Q: The target is a putative cytochrome c protein from Alphaproteobacteria: MNRTMKVAVAAALLLGLTAGAEAQSTKPKDARVKRGEYLATIMDCGGCHTPGVFFGKPDASRPFAGSEVGFQIPGLGVFFPPNLTPDKATGLGSWSEKEIIAAIRTGTRPDGRVLAPVMPYKHYGALTDADASALAAYLKSLPPVSNQVPAMTGPSEKPSGPYLTVAMP

The starting minibinder is: MKVKFHNPDVKGLEAITVQVADFFGLHLGETLIITVHFDDGKVYEITVTHKLEDGEEVYDIWVKN

Predicted starting complex, target first:
């Protein structure tokens, strides 16, 4: 066997190893996550679920980490936009994609409680299965951020943080 | 949507006002009252009117402390 054949075989093996490994690890997950990012943007998830957003100073270091300003719904209580990041203690980190999808599309949490209607799950119920899956994949891809939003309160309890009400004159 | 916010001392309330007006679907000719309660006891009453000015749709926003 001559030296020319040994060099050709070694070059082919190196090219095959590098191309195969890099191509296999990123493409399908990135596409679904990228679609979910677009959906989260046009649905404006960050416009309610980001610290400081209701004061015109959204915290760019903690997107989707929840909000400190509650919505009072007469007769129901005060509800705070939760942390959507995959933090286990303060966000959605213990939720499956299916549980996230159910909350967004039907308002039903894993514990069976229904979200306050200020979260517009009735409109998001129109998401296709593919788009709901993409959105949930995006939320699970976020960096975990520890941020505990104020607790919801009932209609007779002192609110646990700043809140707003809305009326028509 | 053009926004006119008349109280520069509390400009930080503009974002919550616009987001709430959009969320409730405030129609042309309608007015919302938004009351914001802070932990220090401060309360702001915000009035938002959706109107036309020179053919342009505007949220006209006034704040009372």
């Amino acid at each position: 066997m001559n030296r020319t054949m040994k060099v050709a075989v070694a070059a082919a093996l190196l090219l095959g190893l590098t191309a195969g490994a890099e191509a296999q690890s990123t493409k399908p997950k990135d596409a679904r996550v990228k679609r979910g990012e677009y959906l989260a943007t046009i649905m404006d998830c960050g416009g309610c679920h980001t610290p400081g957003v209701f004061f015109g100073k959204p915290d760019a270091s903690r997107p989707f980490a929840g909000s400190e300003v509650g919505f009072q719904i007469p007769g129901l209580g005060v509800f705070f936009p939760p942390n959507l990041t995959p933090d286990k203690a303060t966000g959605l980190g213990s939720w499956s994609e299916k549980e996230i999808i159910a909350a967004i599309r039907t308002g039903t949490r894993p514990d069976g409680r229904v979200l306050a209607p200020v979260m517009p799950y009735k409109h998001y119920g129109a998401l296709t299965d593919a788009d709901a899956s993409a959105l949930a994949a995006y939320l699970k891809s976020l960096p975990p951020v520890s941020n505990q939003v104020p607790a919801m309160t009932g209609p007779s309890e002192k609110p646990s943080g700043p809140y707003l009400t809305v009326a028509m004159p | 949507m053009k926004v006119k916010f008349h109280n520069p001392d509390v400009k930080g309330l503009e974002a919550i006002t616009v987001q709430v007006a959009d969320f409730f679907g405030l129609h042309l000719g309608e007015t919302l009252i938004i009351t914001v309660h802070f932990d220090d006891g401060k309360v702001y009453e915000i009035t938002v009117t959706h109107k036309l000015e020179d053919g342009e749709e505007v949220y006209d926003i006034w704040v009372k402390n």

A: All structures and effects of swaps here are computed predictions, not measurements.

Q: The binder's strand residue Val36 only grazes target Tyr163 and Leu164. Where does V36I stand relative to the starting design?

A: Ahead in predicted binding, so it becomes the parent for further swaps. Ile36 touches the same pair just as lightly, leaving the gain unexplained by contacts.

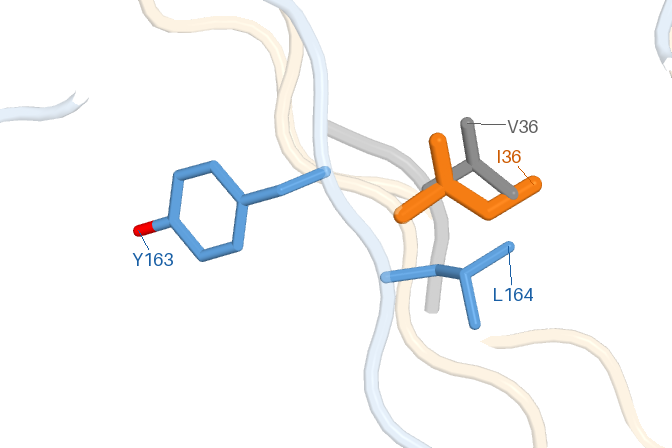
V36I beside target Tyr163 and Leu164, with the old side chain gray, the new one orange and target residues blue. The close-ups each come from a single predicted structure, whose polar contacts are dashed; only those that persist from model to model count as bonds in the text.

Q: Binder Glu30 rests against target Met168, while Ile36 skims Tyr163 and Leu164. Is E30L+I36T a downgrade from the parent?

A: Yes, a large predicted downgrade. No reliable binding arrangement emerges, and either swap could be responsible.

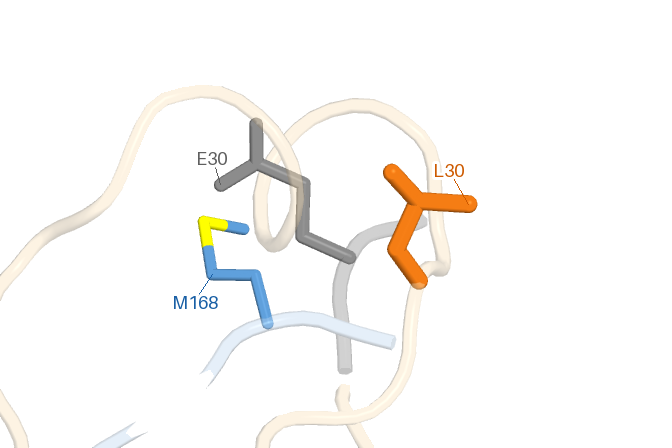
E30L overlaid on the parent's pose, near target Met168.

Q: Does E30V alone, at that contact with target Met168, make the association less stable?

A: Yes, far less stable in the prediction, with no dependable placement. Glutamate's length or charge may matter on this strand, and valine offers neither.

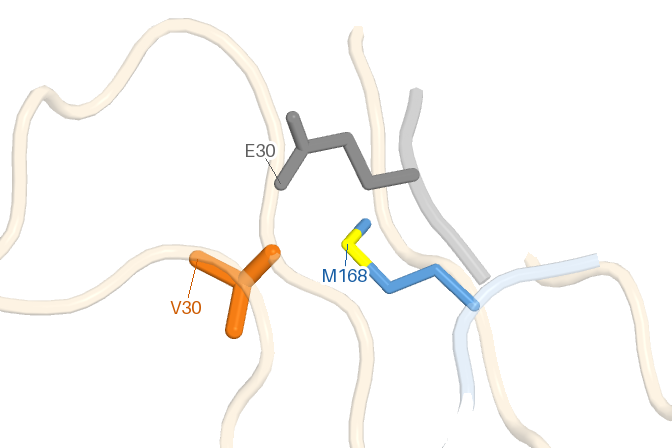
E30V overlaid on the parent's pose, near target Met168.

Q: Phe24 on the binder's helix touches target Val166, and binder Thr35 pairs backbones with target Thr165. Where does F24M+T35Y stand?

A: Behind the parent, as modelled. Met24 still meets Val166, and Tyr35 keeps the backbone hydrogen bond while adding contact with Thr165. Losing either a rigid ring or a strand-favoring threonine might outweigh that addition.

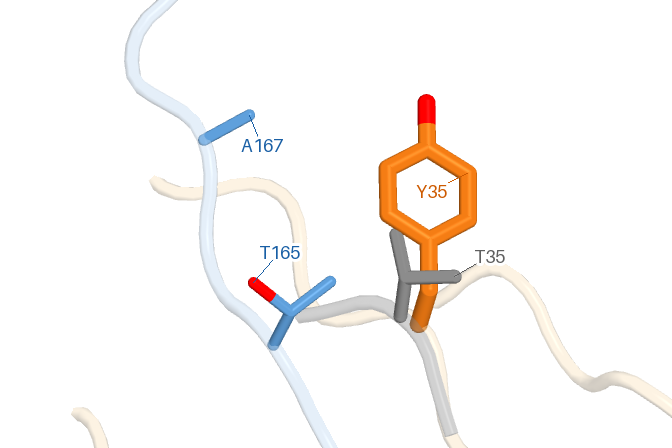
T35Y with target Thr165 and Ala167.

Q: The binder's helix residue Gln19 hydrogen-bonds to the target's Gly47 backbone and leans on its Phe54. Should Q19K count as a downgrade?

A: No, a large predicted upgrade, and it becomes the parent. Lys19 keeps both interactions and also presses against Gly47. Its long chain plausibly lies along Phe54 while presenting a charged amine to the backbone oxygen.

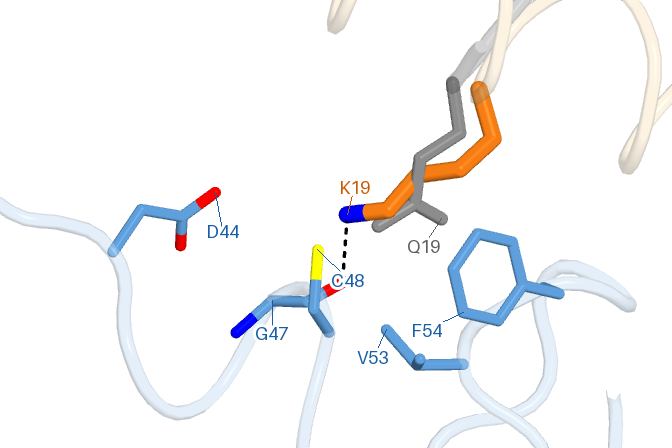
Q19K among target Asp44, Gly47, Cys48, Val53 and Phe54.

Q: Binder Ile33 pairs backbones with target Ala167 and touches Pro169. Does I33Y destabilize the association?

A: Yes, it is predicted to be less stable. Tyr33 retains those interactions and adds packing against Ala167, so the contacts don't explain the loss. Branched isoleucine may support the strand better.

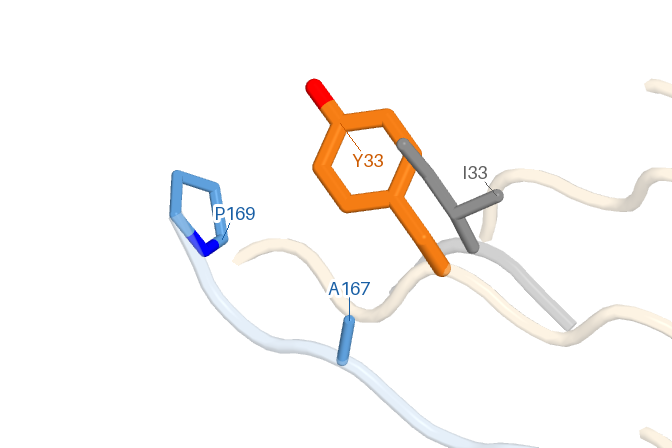
I33Y with target Ala167 and Pro169.

Q: Phe23 on the binder's helix sits against target Cys48 and Val118. How does F23M compare with the parent?

A: Level in predicted binding, so the parent keeps Phe23. Met23 holds on to Cys48 and trades Val118 for target Phe54 and Phe71, apparently an even exchange of hydrophobic contacts.

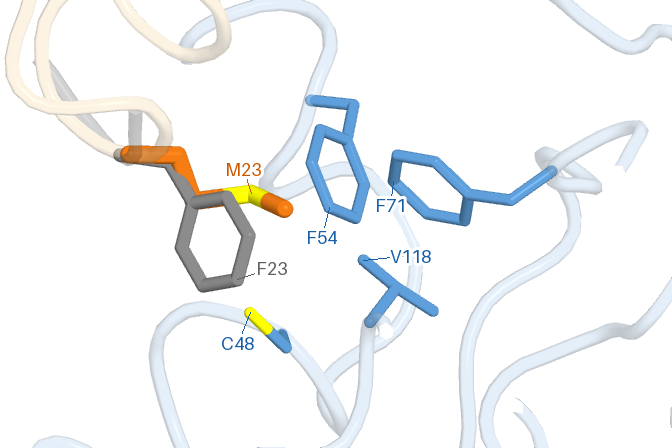
F23M among target Cys48, Phe54, Phe71 and Val118.

Q: Is F24N, replacing the binder's ring against target Val166, a downgrade?

A: Yes, a steep one in the prediction, which leaves the binder's position uncertain. Small, polar asparagine is probably a poor partner for a hydrophobic valine.

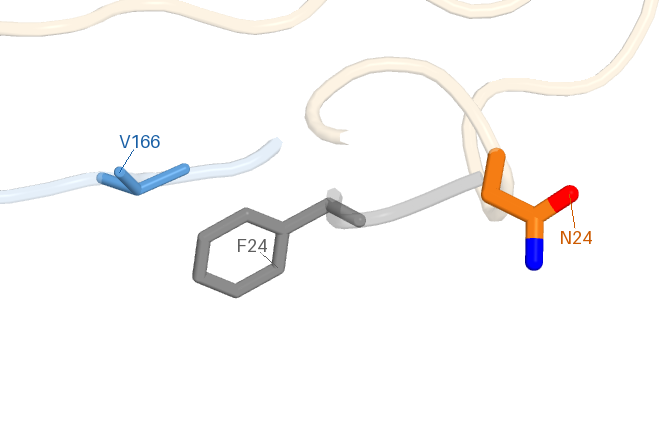
F24N overlaid on the parent's pose, near target Val166.

Q: Binder Ile34 brushes target Leu164, Thr165 and Val166, while binder Phe38 lies against target Phe55 and Pro162. Does I34P+F38L make the association less stable?

A: Yes, much less stable as computed, with no convincing complex. Proline could distort the pairing strand, and leucine could cover less of the target than phenylalanine, but their effects can't be separated.

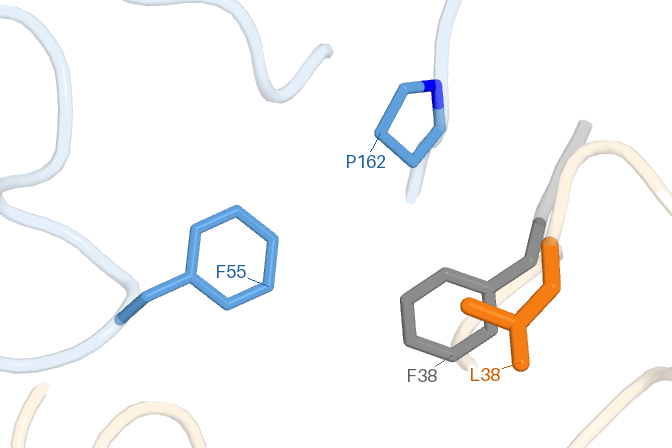
F38L overlaid on the parent's pose, near target Phe55 and Pro162.

Q: Binder His37 pairs backbones with target Tyr163, rests against it and forms a further hydrogen bond to it. Where does H37Y stand?

A: Far behind the parent in predicted binding, and without a trustworthy pose. Tyrosine is also aromatic, but may be too long to reproduce histidine's hydrogen-bonding geometry.

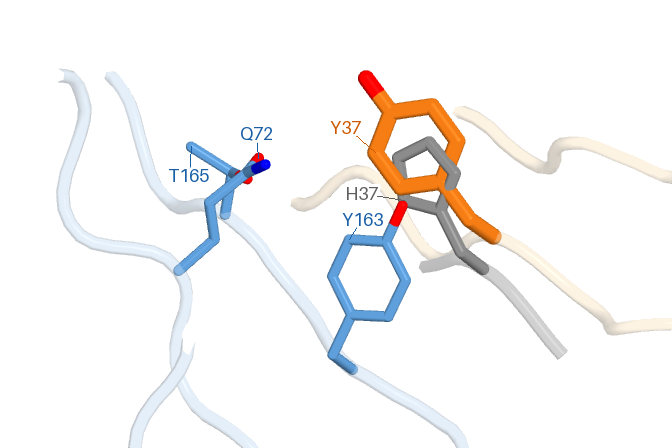
H37Y overlaid on the parent's pose, near target Gln72, Tyr163 and Thr165.

Q: Binder Ile34 lightly touches the target's strand, and Asp39, in a binder loop, meets target Gly161. Is I34Q+D39N a downgrade?

A: Yes, a large predicted downgrade, with the placement unresolved. Ile34 may support the binder's own fold in a way polar glutamine can't, though removing Asp39's charge could also contribute.

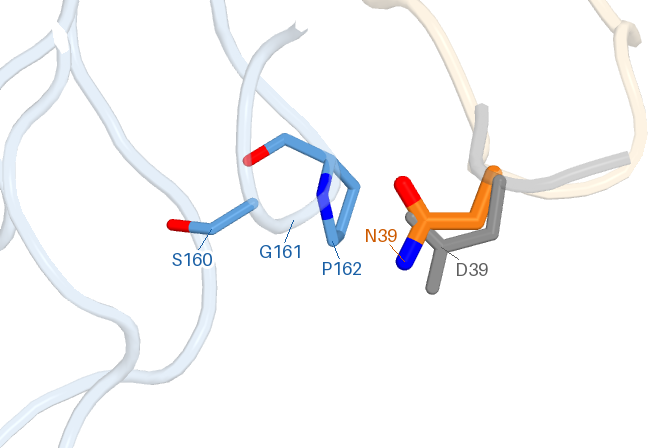
D39N with target Ser160, Gly161 and Pro162.

Q: Gly12 on the binder's helix hardly reaches target Phe55, and binder His37 engages target Tyr163. Does G12W+H37I weaken the association?

A: Yes, it is predicted to be far weaker. Trp12 now lies against Phe55. Ile37 keeps the backbone pairing and packing with Tyr163 but lacks the additional hydrogen bond. That loss may be costly, as may tryptophan's bulk.

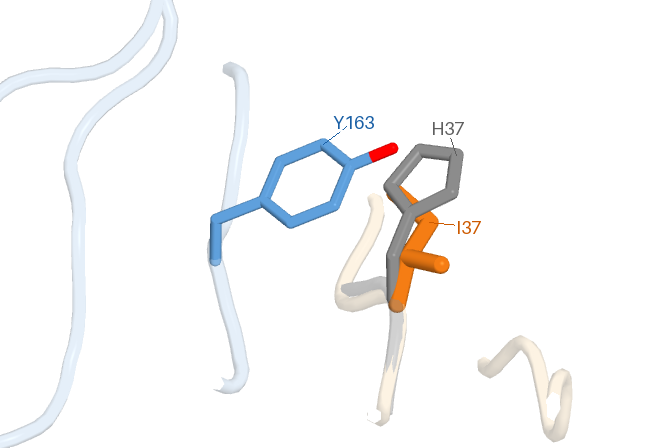
H37I beside target Tyr163.

Q: Where does H37L stand, changing only the binder's partner for target Tyr163?

A: Far behind the parent, as modelled, with no reliable pose. Leucine is roughly histidine's size, which suggests that filling the space isn't enough.

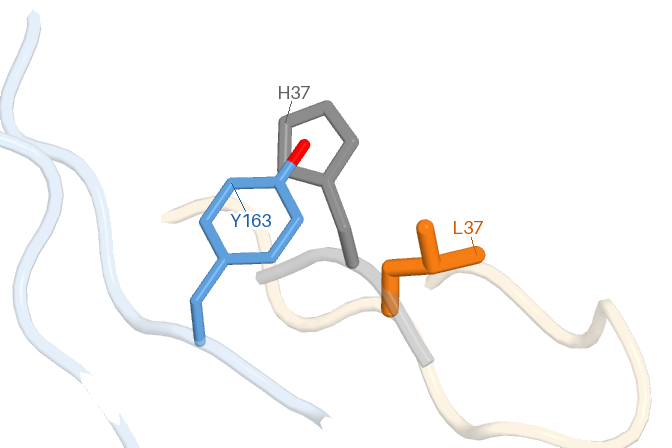
H37L beside target Tyr163.

Q: H37M puts a flexible side chain opposite target Tyr163. Is that candidate a downgrade?

A: Yes, a severe predicted downgrade, again with uncertain placement. Every candidate replacing His37 fares much worse, pointing to a need for its compact, polar ring.

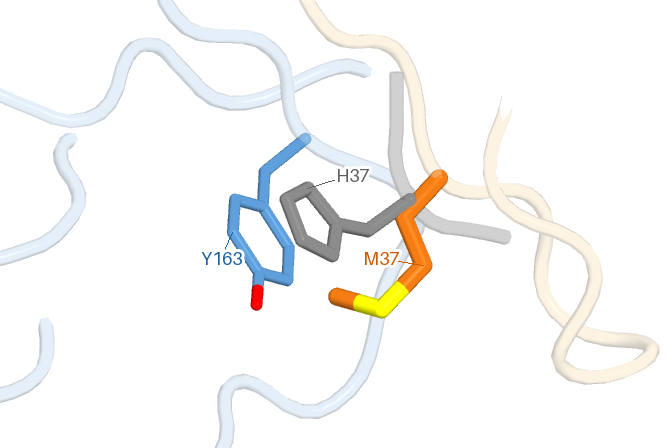
H37M overlaid on the parent's pose, near target Tyr163.

Q: Does G12I, where the binder just grazes target Phe55, make the association less stable?

A: No, predicted stability is about the same, and the parent stays. Ile12 finds no consistent target contact. Elsewhere, binder Lys19 gains target Val53 while binder Val20 loses target Leu164, changes that may offset each other.

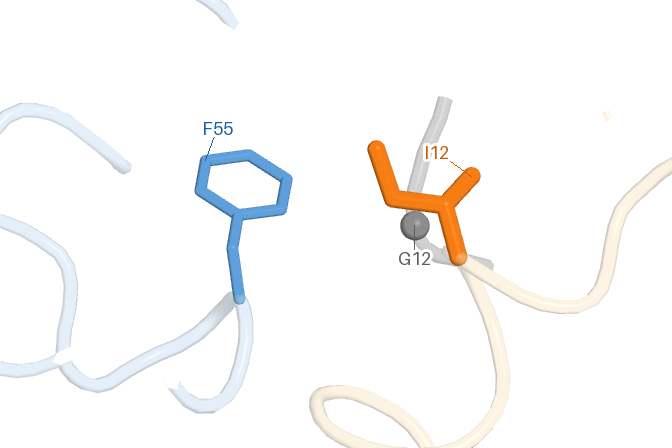
G12I near target Phe55.

Q: In the parent, helix residue Val20 sits against target Leu164. How does V20S compare?

A: Far behind in predicted binding, with no well-defined complex. Serine is smaller and polar, so it may undermine hydrophobic packing at the interface or within the binder.

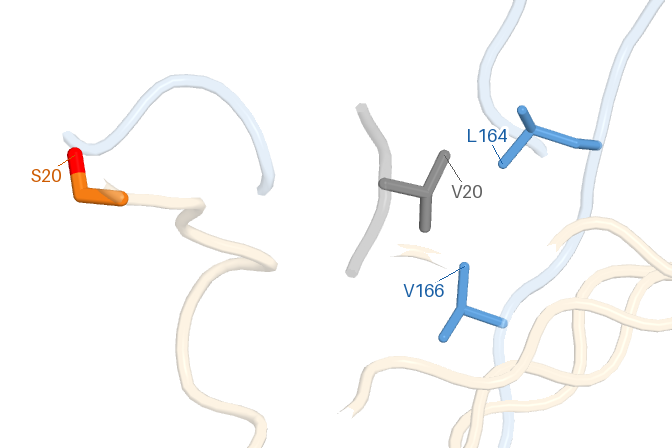
V20S overlaid on the parent's pose, near target Leu164 and Val166.

Q: Binder Phe23 contacts target Cys48 and Val118, and binder Asp39 contacts target Gly161. Is F23M+D39P a downgrade?

A: No, a predicted upgrade, and both swaps are kept. Met23 meets target Cys48, Phe54 and Phe71, and Pro39 meets target Gly161 and Pro162, although binder Val20 loses target Leu164. Since F23M alone is level on this same parent, D39P likely supplies the gain, by itself or together with Met23. Proline may stiffen the loop while adding nonpolar contact.

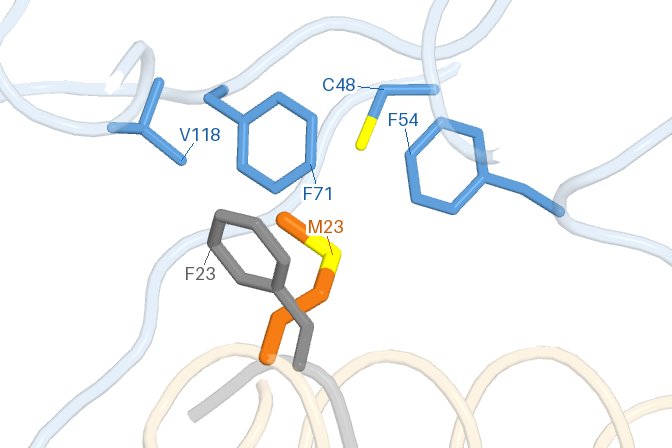
F23M among target Cys48, Phe54, Phe71 and Val118.

Q: Which candidate is best overall?

A: V36I+Q19K+F23M+D39P, which has a confidently modelled interface and is predicted to bind far better than the start: MKVKFHNPDVKGLEAITVKVADMFGLHLGETLIITIHFPDGKVYEITVTHKLEDGEEVYDIWVKN

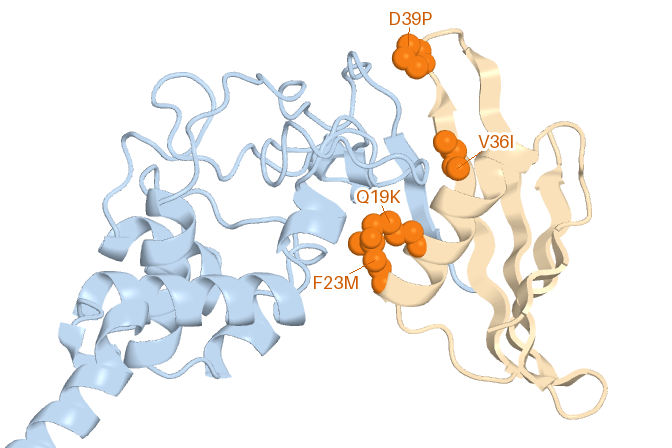
The final complex, with the target pale blue, the binder pale orange and side chains that differ from the start as orange spheres.

Q: What does this target want from a binder?

A: The predictions favor a strand that pairs with the target's own, joining binder Ile33, Thr35 and His37 to the backbones of target Ala167, Thr165 and Tyr163. Along it, they favor histidine at 37, isoleucine at 33 and 36, and glutamate at 30 beside target Met168. At its end, binder Phe38 and Pro39 cover target Phe55, Gly161 and Pro162.

On the binder's helix, they favor lysine at 19, reaching the target's Gly47 backbone, amid hydrophobic side chains: Ile16 against target Phe54 and Leu164, valine at 20, methionine or phenylalanine at 23, and Phe24 against target Val166.

They argue against small polar residues at binder positions 20 and 24, valine at 30, tyrosine at 33 and replacing His37. Ile34 is probably best kept too, though its replacements appear only alongside other swaps.